The binder covers a surface of a bacterial DUF5619 domain-containing protein. This surface is built mostly from beta strands, where histidines and small polar side chains lie among hydrophobic patches and aspartates. Two binder helices rest against it.

Target sequence: MTLYHIHLVMARNKEFPEGNVHRGYDIHAPLDADGHLDKAAWEKSPSSSTVMRFWDGERSALGYLVHHPKGGWAFDYDPADADDDETGFRLSSHIFKQGEYISIRDHGEDELHTFVIDAVTQVN

Starting binder sequence: SSEELEEELKEIIITLVEYKSKLLELRRKYKGDKEIAERLSEIIEAVFRFSYAVEELLRAVEERQ

The two are predicted to dock like this:
Amino acid sequence: MTLYHIHLVMARNKEFPEGNVHRGYDIHAPLDADGHLDKAAWEKSPSSSTVMRFWDGERSALGYLVHHPKGGWAFDYDPADADDDETGFRLSSHIFKQGEYISIRDHGEDELHTFVIDAVTQVN
Amino acid sequence: SSEELEEELKEIIITLVEYKSKLLELRRKYKGDKEIAERLSEIIEAVFRFSYAVEELLRAVEERQ
Repeated sequence: MTLYHIHLVMARNKEFPEGNVHRGYDIHAPLDADGHLDKAAWEKSPSSSTVMRFWDGERSALGYLVHHPKGGWAFDYDPADADDDETGFRLSSHIFKQGEYISIRDHGEDELHTFVIDAVTQVN
Repeated sequence: SSEELEEELKEIIITLVEYKSKLLELRRKYKGDKEIAERLSEIIEAVFRFSYAVEELLRAVEERQ
């Protein structure tokens, strides 16, 4: 299984004209040759795909990257972080490449935040 | 050699992924014990940060080539 580290940081926006490197996600996940999340590889070892959400020194949300048959990819945080429900977002068609942008819906709110893919590193 | 170091660092990272996975499973198993779950969360975050540091070194080694 080809596993990658994907590091996301908050892109420039009205609140943070320079972006915010203290808000983002650390993800380990399998990517296919085209740079999409690899569902088949994930199915072979789901627990290897993990996420940490960091947010300005707030308690980090920690859990798994999971695939739902009809909902696509989502973050499944540990129940000890009960305020952090699964984040619904559209990752299935996204190409994970350094410098690209991705939008993630935060904490079940109807607001998308945009992040820049700061690093994509093959780790195996 | 640089290739050897890359392989050694990748082995360390994969081992950390395995530990991280196990620790996340333990936290879910012991979620009813708030003190244990909190201490496991601290450990898991430390593993994430450790893995990131090793990965930064891996990137630096890869860029030297």

The structures here are computational predictions, and every effect on binding is likewise computed, not measured in an experiment. Each mutant is built on and compared with the template, the best design so far.

The first mutant is Lys10Arg/Leu24Ala, in helix 1. Lys10 lies against target Val123 and Asn124, and Leu24 against target Thr50, Leu62, Gly63 and Tyr64. The calculation strongly disfavors the pair and cannot place the binder reliably. Alanine probably leaves a hydrophobic patch uncovered, though either replacement could be responsible.

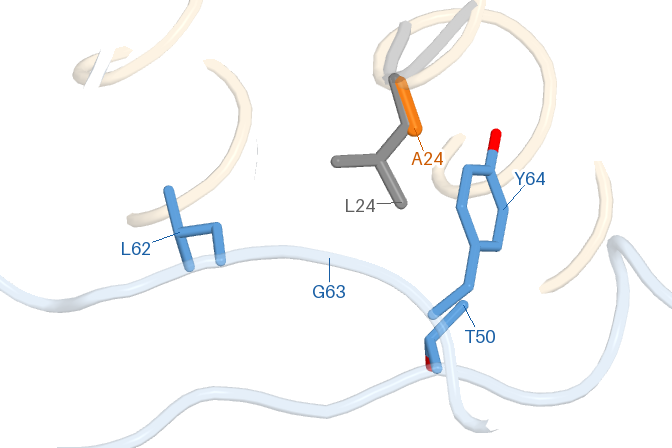
Leu24Ala is overlaid on the template's pose near target Thr50, Leu62 and Tyr64, with the old side chain gray, the new one orange and target residues blue. Throughout, dashed lines are the polar contacts of just the one model drawn; the description keeps to bonds found in a majority of the models.

Arg27Phe/Phe48Val alters both helices. Arg27, in helix 1, forms salt bridges with target Asp78 and Asp81 and a hydrogen bond to the Leu62 backbone. Phe48, in helix 2, spans target Asp26, Thr50, Val51, Met52 and Leu62. This mutant is a poorer predicted binder. Phe27 reaches only target Pro79 and Val48 only target Met52, so lost charge pairing and reduced packing may both contribute.

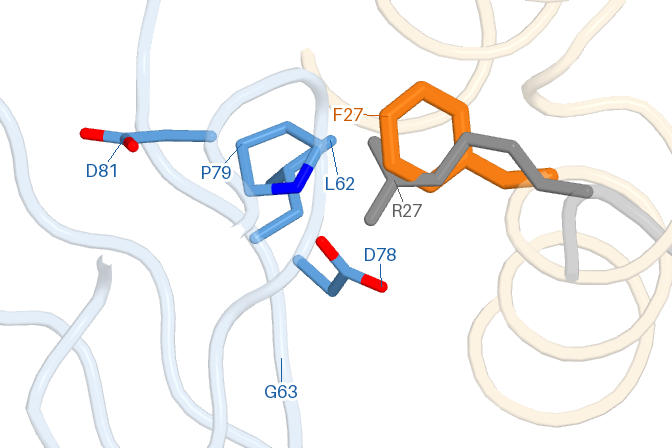
Arg27Phe is shown with target Leu62, Asp78, Pro79 and Asp81.

Glu55Lys/Glu62Ile sits toward the end of helix 2. Glu55 hydrogen-bonds to target His5 and His28 and touches Val123, while Glu62 grazes target Gln122. The mutant comes out far behind in the prediction. No dependable binding arrangement emerges. Lysine may suit the histidines poorly, but its effect is not isolated.

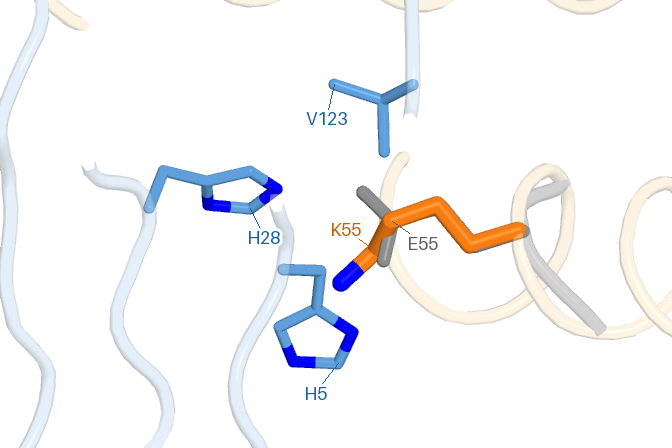
Glu55Lys is overlaid on the template's pose beside target His5, His28 and Val123.

Glu45Lys reverses the charge of a helix 2 residue that rests on target Met52 and hydrogen-bonds to target Ser60. The predicted effect is strongly negative, and the binder's placement becomes uncertain. A positive charge near the target's Arg59 is one plausible cause.

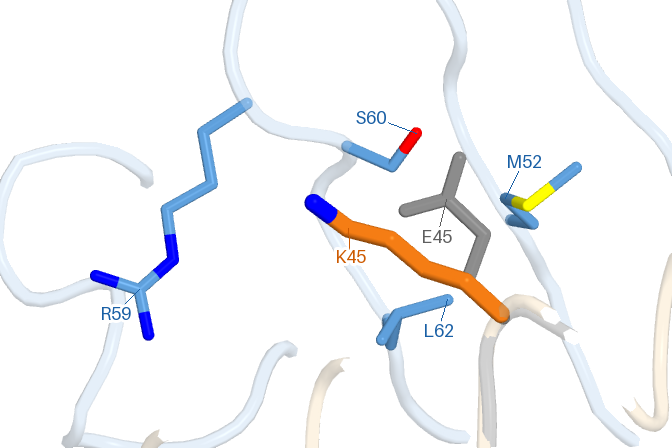
Glu45Lys is overlaid on the template's pose near target Met52, Arg59 and Ser60.

Phe48Ile puts a branched aliphatic side chain in place of the ring covering the target strands around Thr50, Met52 and Leu62. It is disfavored by the calculation. Ile48 retains only target Met52, and new contacts between binder Tyr52 and target Asp26 apparently do not compensate in this pose.

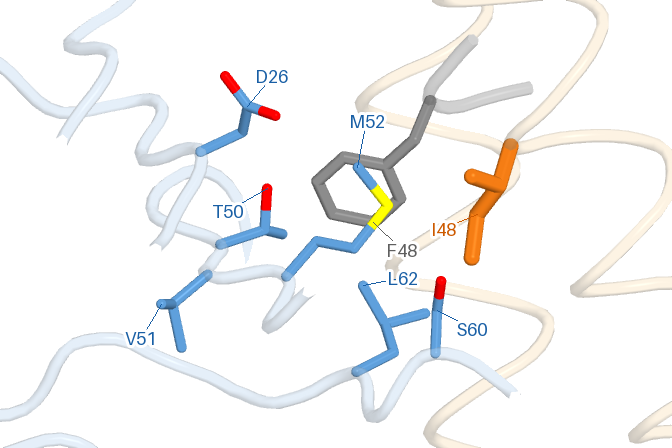
Phe48Ile appears among target Asp26, Thr50, Met52 and Leu62.

Lys20Asn/Glu45Arg changes a helix 1 lysine that hydrogen-bonds to target His28 and Thr50, along with the glutamate bonded to target Ser60. The pair comes out behind in the prediction. Asn20 has no lasting target contact, and Arg45 lies on target Met52 and Leu62 without the Ser60 bond. Lost hydrogen bonds at either site could explain the result.

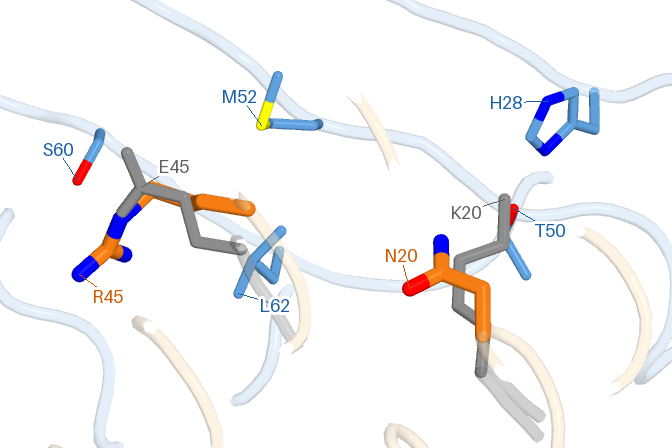
Lys20Asn/Glu45Arg is shown with target His28, Thr50, Met52 and Ser60.

In Glu25Met/Arg28Pro, both positions are in helix 1. Glu25 brushes target Ser47 and Tyr64, while Arg28 leans on target Tyr64 and pairs with Asp76. The result is a poorer predicted binder. Met25 only skims target Tyr64, and Pro28 target Asp78. The salt bridge is gone, and proline may also strain the helix.

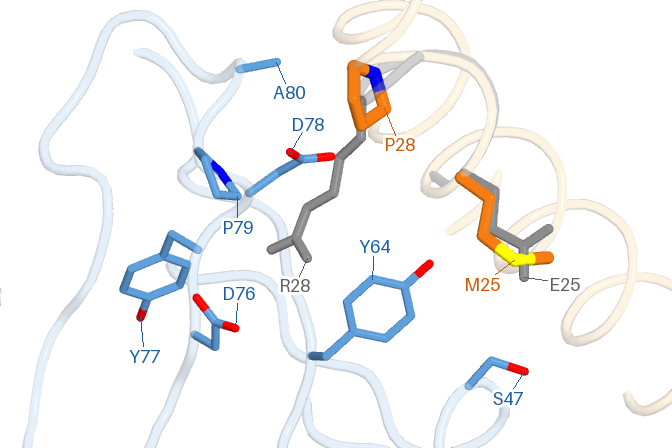
Glu25Met/Arg28Pro is drawn beside target Ser47, Tyr64, Asp76 and Asp78.

Arg28Glu changes only the partner of target Tyr64 and Asp76. Its predicted effect is negative. Glu28 sits close to target Asp78, suggesting that repulsion has replaced attraction at this acidic patch.

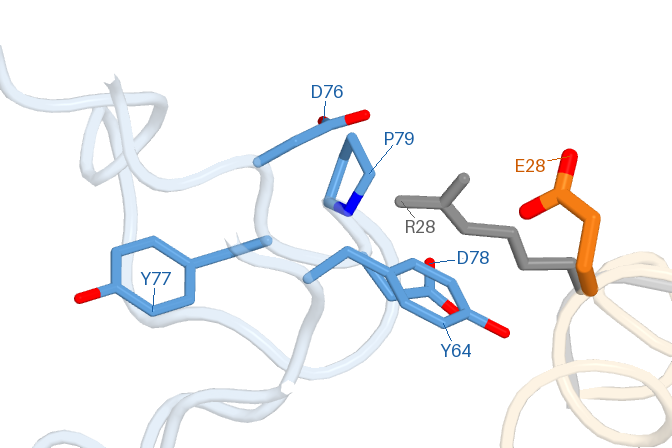
Arg28Glu is shown near target Tyr64, Asp76 and Asp78.

Leu24Met places a longer, unbranched side chain where leucine meets target Thr50, Leu62, Gly63 and Tyr64. The calculation strongly favors it, and it becomes the template. Met24 lies against target Thr50 and Tyr64, while binder Lys20 and Phe48 gain packing against target His28. Flexible methionine may let the helices settle better, although the contacts alone do not explain so large a gain.

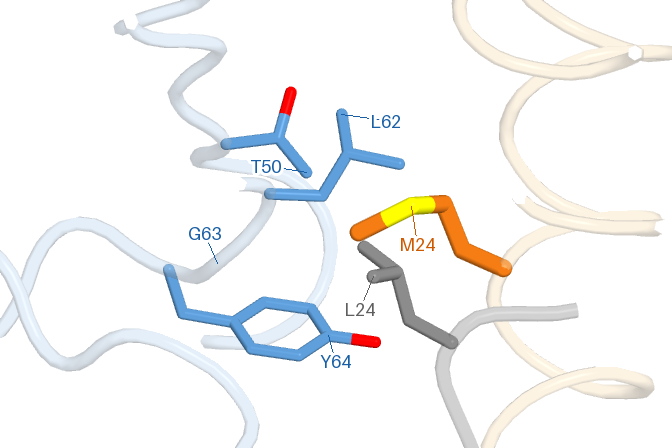
Leu24Met is shown against target Thr50, Leu62, Gly63 and Tyr64.

Phe48Ile is now made on the Met24 template, where the ring touches target Asp26, His28, Met52 and Leu62. Predicted binding is essentially unchanged. The binder shifts, bringing Ile48 onto target Ser60, Ala61 and Leu62, which may offset the missing ring. The template keeps Phe48.

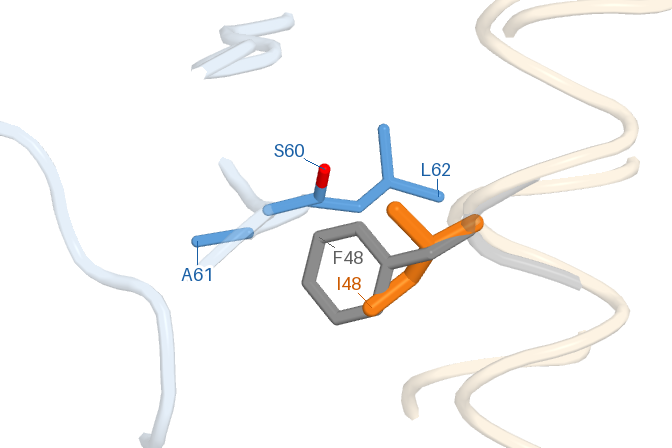
Phe48Ile is shown by target Ser60, Ala61 and Leu62, with the template overlaid on the new pose.

Phe48Tyr/Tyr52Arg adds a hydroxyl to that ring and replaces Tyr52, one turn away, which rests on target His5 and His7 and hydrogen-bonds to Asp118. This is a much poorer predicted binder, with no trustworthy placement. Burying a hydroxyl or losing aromatic packing on the histidines could each be costly.

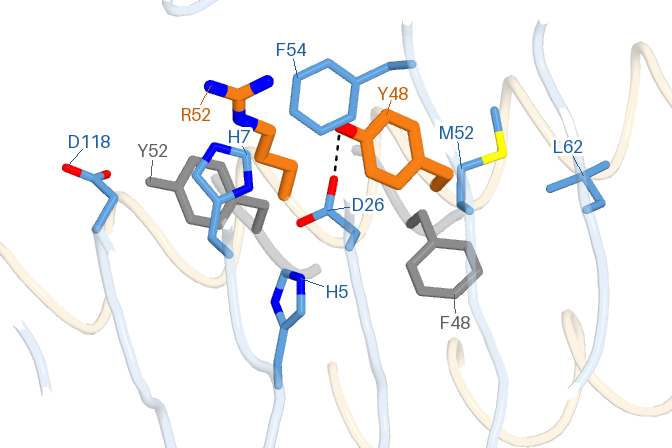
Phe48Tyr/Tyr52Arg appears with target His5, His7, Asp26, Met52 and Asp118.

Glu56Gln neutralizes a helix 2 residue that has no persistent target contact. It comes out about level in the prediction and is not kept. Gln56 just reaches target Ala119, consistent with a peripheral position.

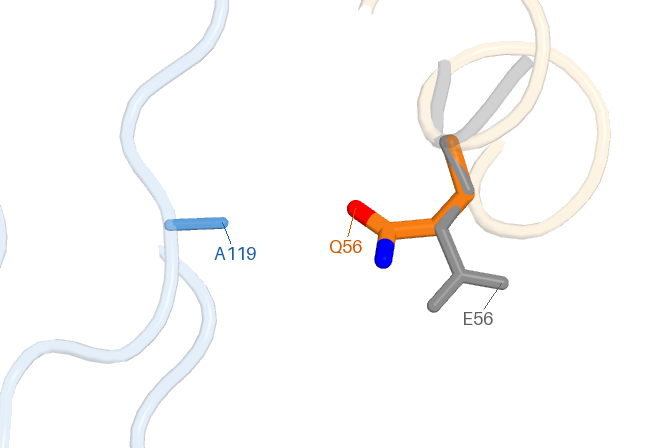
Glu56Gln is shown beside target Ala119.

Arg59Leu replaces the binder's helix 2 arginine that hydrogen-bonds to target Thr121. The predicted effect is large and negative. Leu59 makes no sustained target contact, probably because it lacks both the reach and the hydrogen-bond donors of arginine.

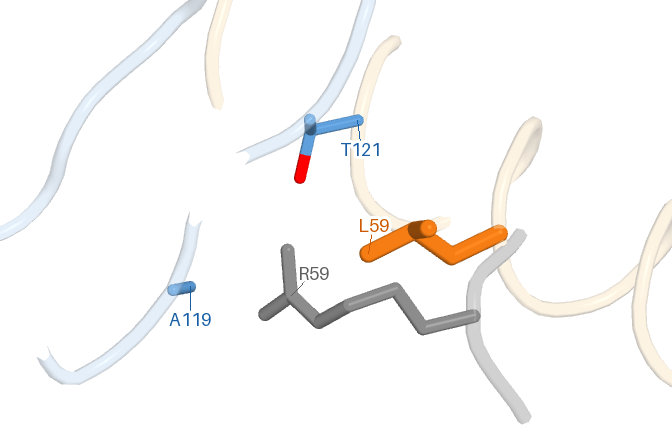
Binder Arg59Leu is drawn with target Ala119 and Thr121.

Arg49Glu reverses a helix 2 charge in only glancing contact with target Phe54 and Ser60. The calculation heavily disfavors it. Glu49 stays largely clear of the target, and binder Glu45 loses its packing on target Met52. Altered electrostatics may matter, but the contacts leave the size of the loss unexplained.

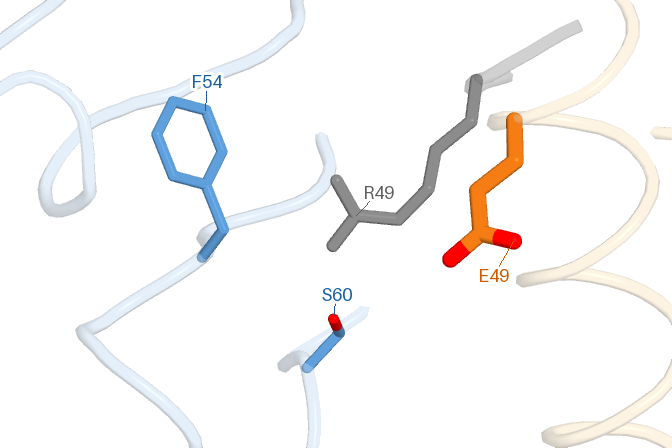
Arg49Glu is shown near target Phe54 and Ser60.

Glu38Asp/Glu55Thr shortens two helix 2 side chains. Glu38 forms a salt bridge with the target's Arg59, while Glu55 hydrogen-bonds to target His5 and touches Thr121 and Val123. The mutant comes out ahead in the prediction, and both replacements join Met24 in the template. Asp38 keeps the salt bridge, Thr55 sits against target His5 and Thr121, and binder Lys10 and Ile14 gain contact with target Val123. Shorter side chains may allow a closer fit, though neither replacement can be credited alone.

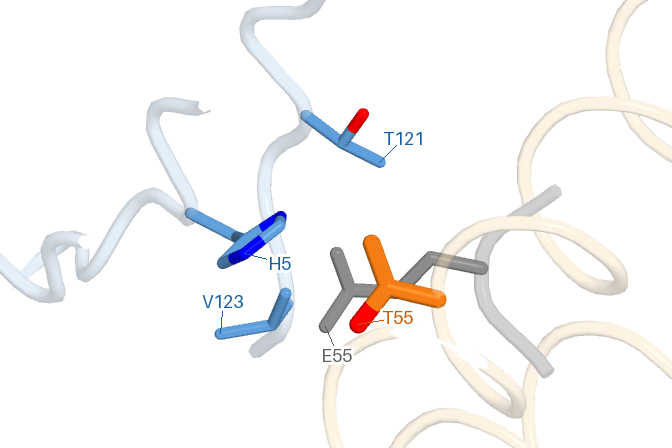
Glu55Thr is shown with target His5, Thr121 and Val123.

On this template, Phe48Ile removes a ring that contacts target Asp26, Thr50, Val51, Met52 and Leu62. The calculation shows no clear preference, so Phe48 stays. The binder adopts a different pose with Ile48 on target Ser60 and Ala61, again suggesting that repositioning accommodates isoleucine.

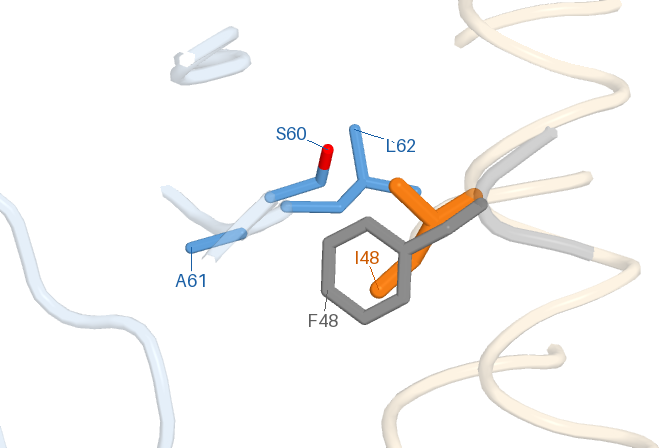
Phe48Ile appears beside target Ser60, Ala61 and Leu62, with the template overlaid on the new pose.

The best design overall is Leu24Met/Glu38Asp/Glu55Thr, a far better predicted binder than the start, with a confidently modelled interface.

Final binder sequence: SSEELEEELKEIIITLVEYKSKLMELRRKYKGDKEIADRLSEIIEAVFRFSYAVTELLRAVEERQ

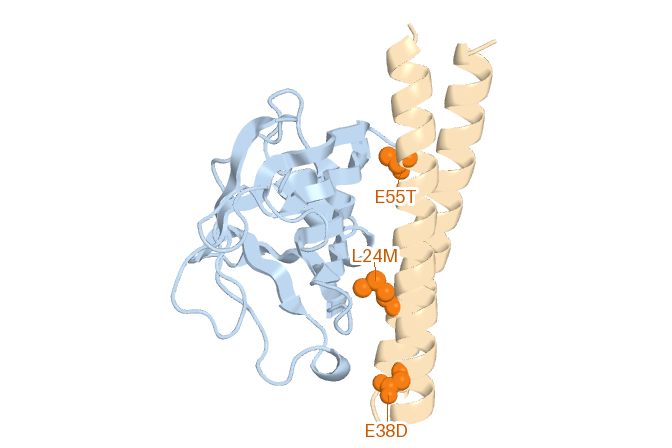
The final complex has the target in pale blue and the binder in pale orange, with the Leu24Met/Glu38Asp/Glu55Thr side chains as orange spheres.

Against this target, the predictions favor a hydrophobic center bordered by polar partners. The clearest preference is for methionine at binder position 24, over target Thr50 and Tyr64. Phenylalanine at 48 covers the strands around target Met52, and isoleucine matches it only where the binder moves. Single replacements also support keeping binder Glu45 by target Ser60, binder Arg59 by target Ala119 and Thr121, and, for less evident reasons, binder Arg49. Near the target's aspartates, arginine is preferred to glutamate at binder position 28.

Evidence from paired replacements is less certain, but favors binder Lys20 for hydrogen bonding, Arg27 and Asp38 for salt bridges, and Tyr52 and a compact Thr55 against target His5. The predictions argue against charge reversal at binder positions 28, 45 and 49 and against leucine at 59. More tentatively, they disfavor alanine at 24, proline at 28, lysine at 55, and tyrosine at 48 combined with arginine at 52.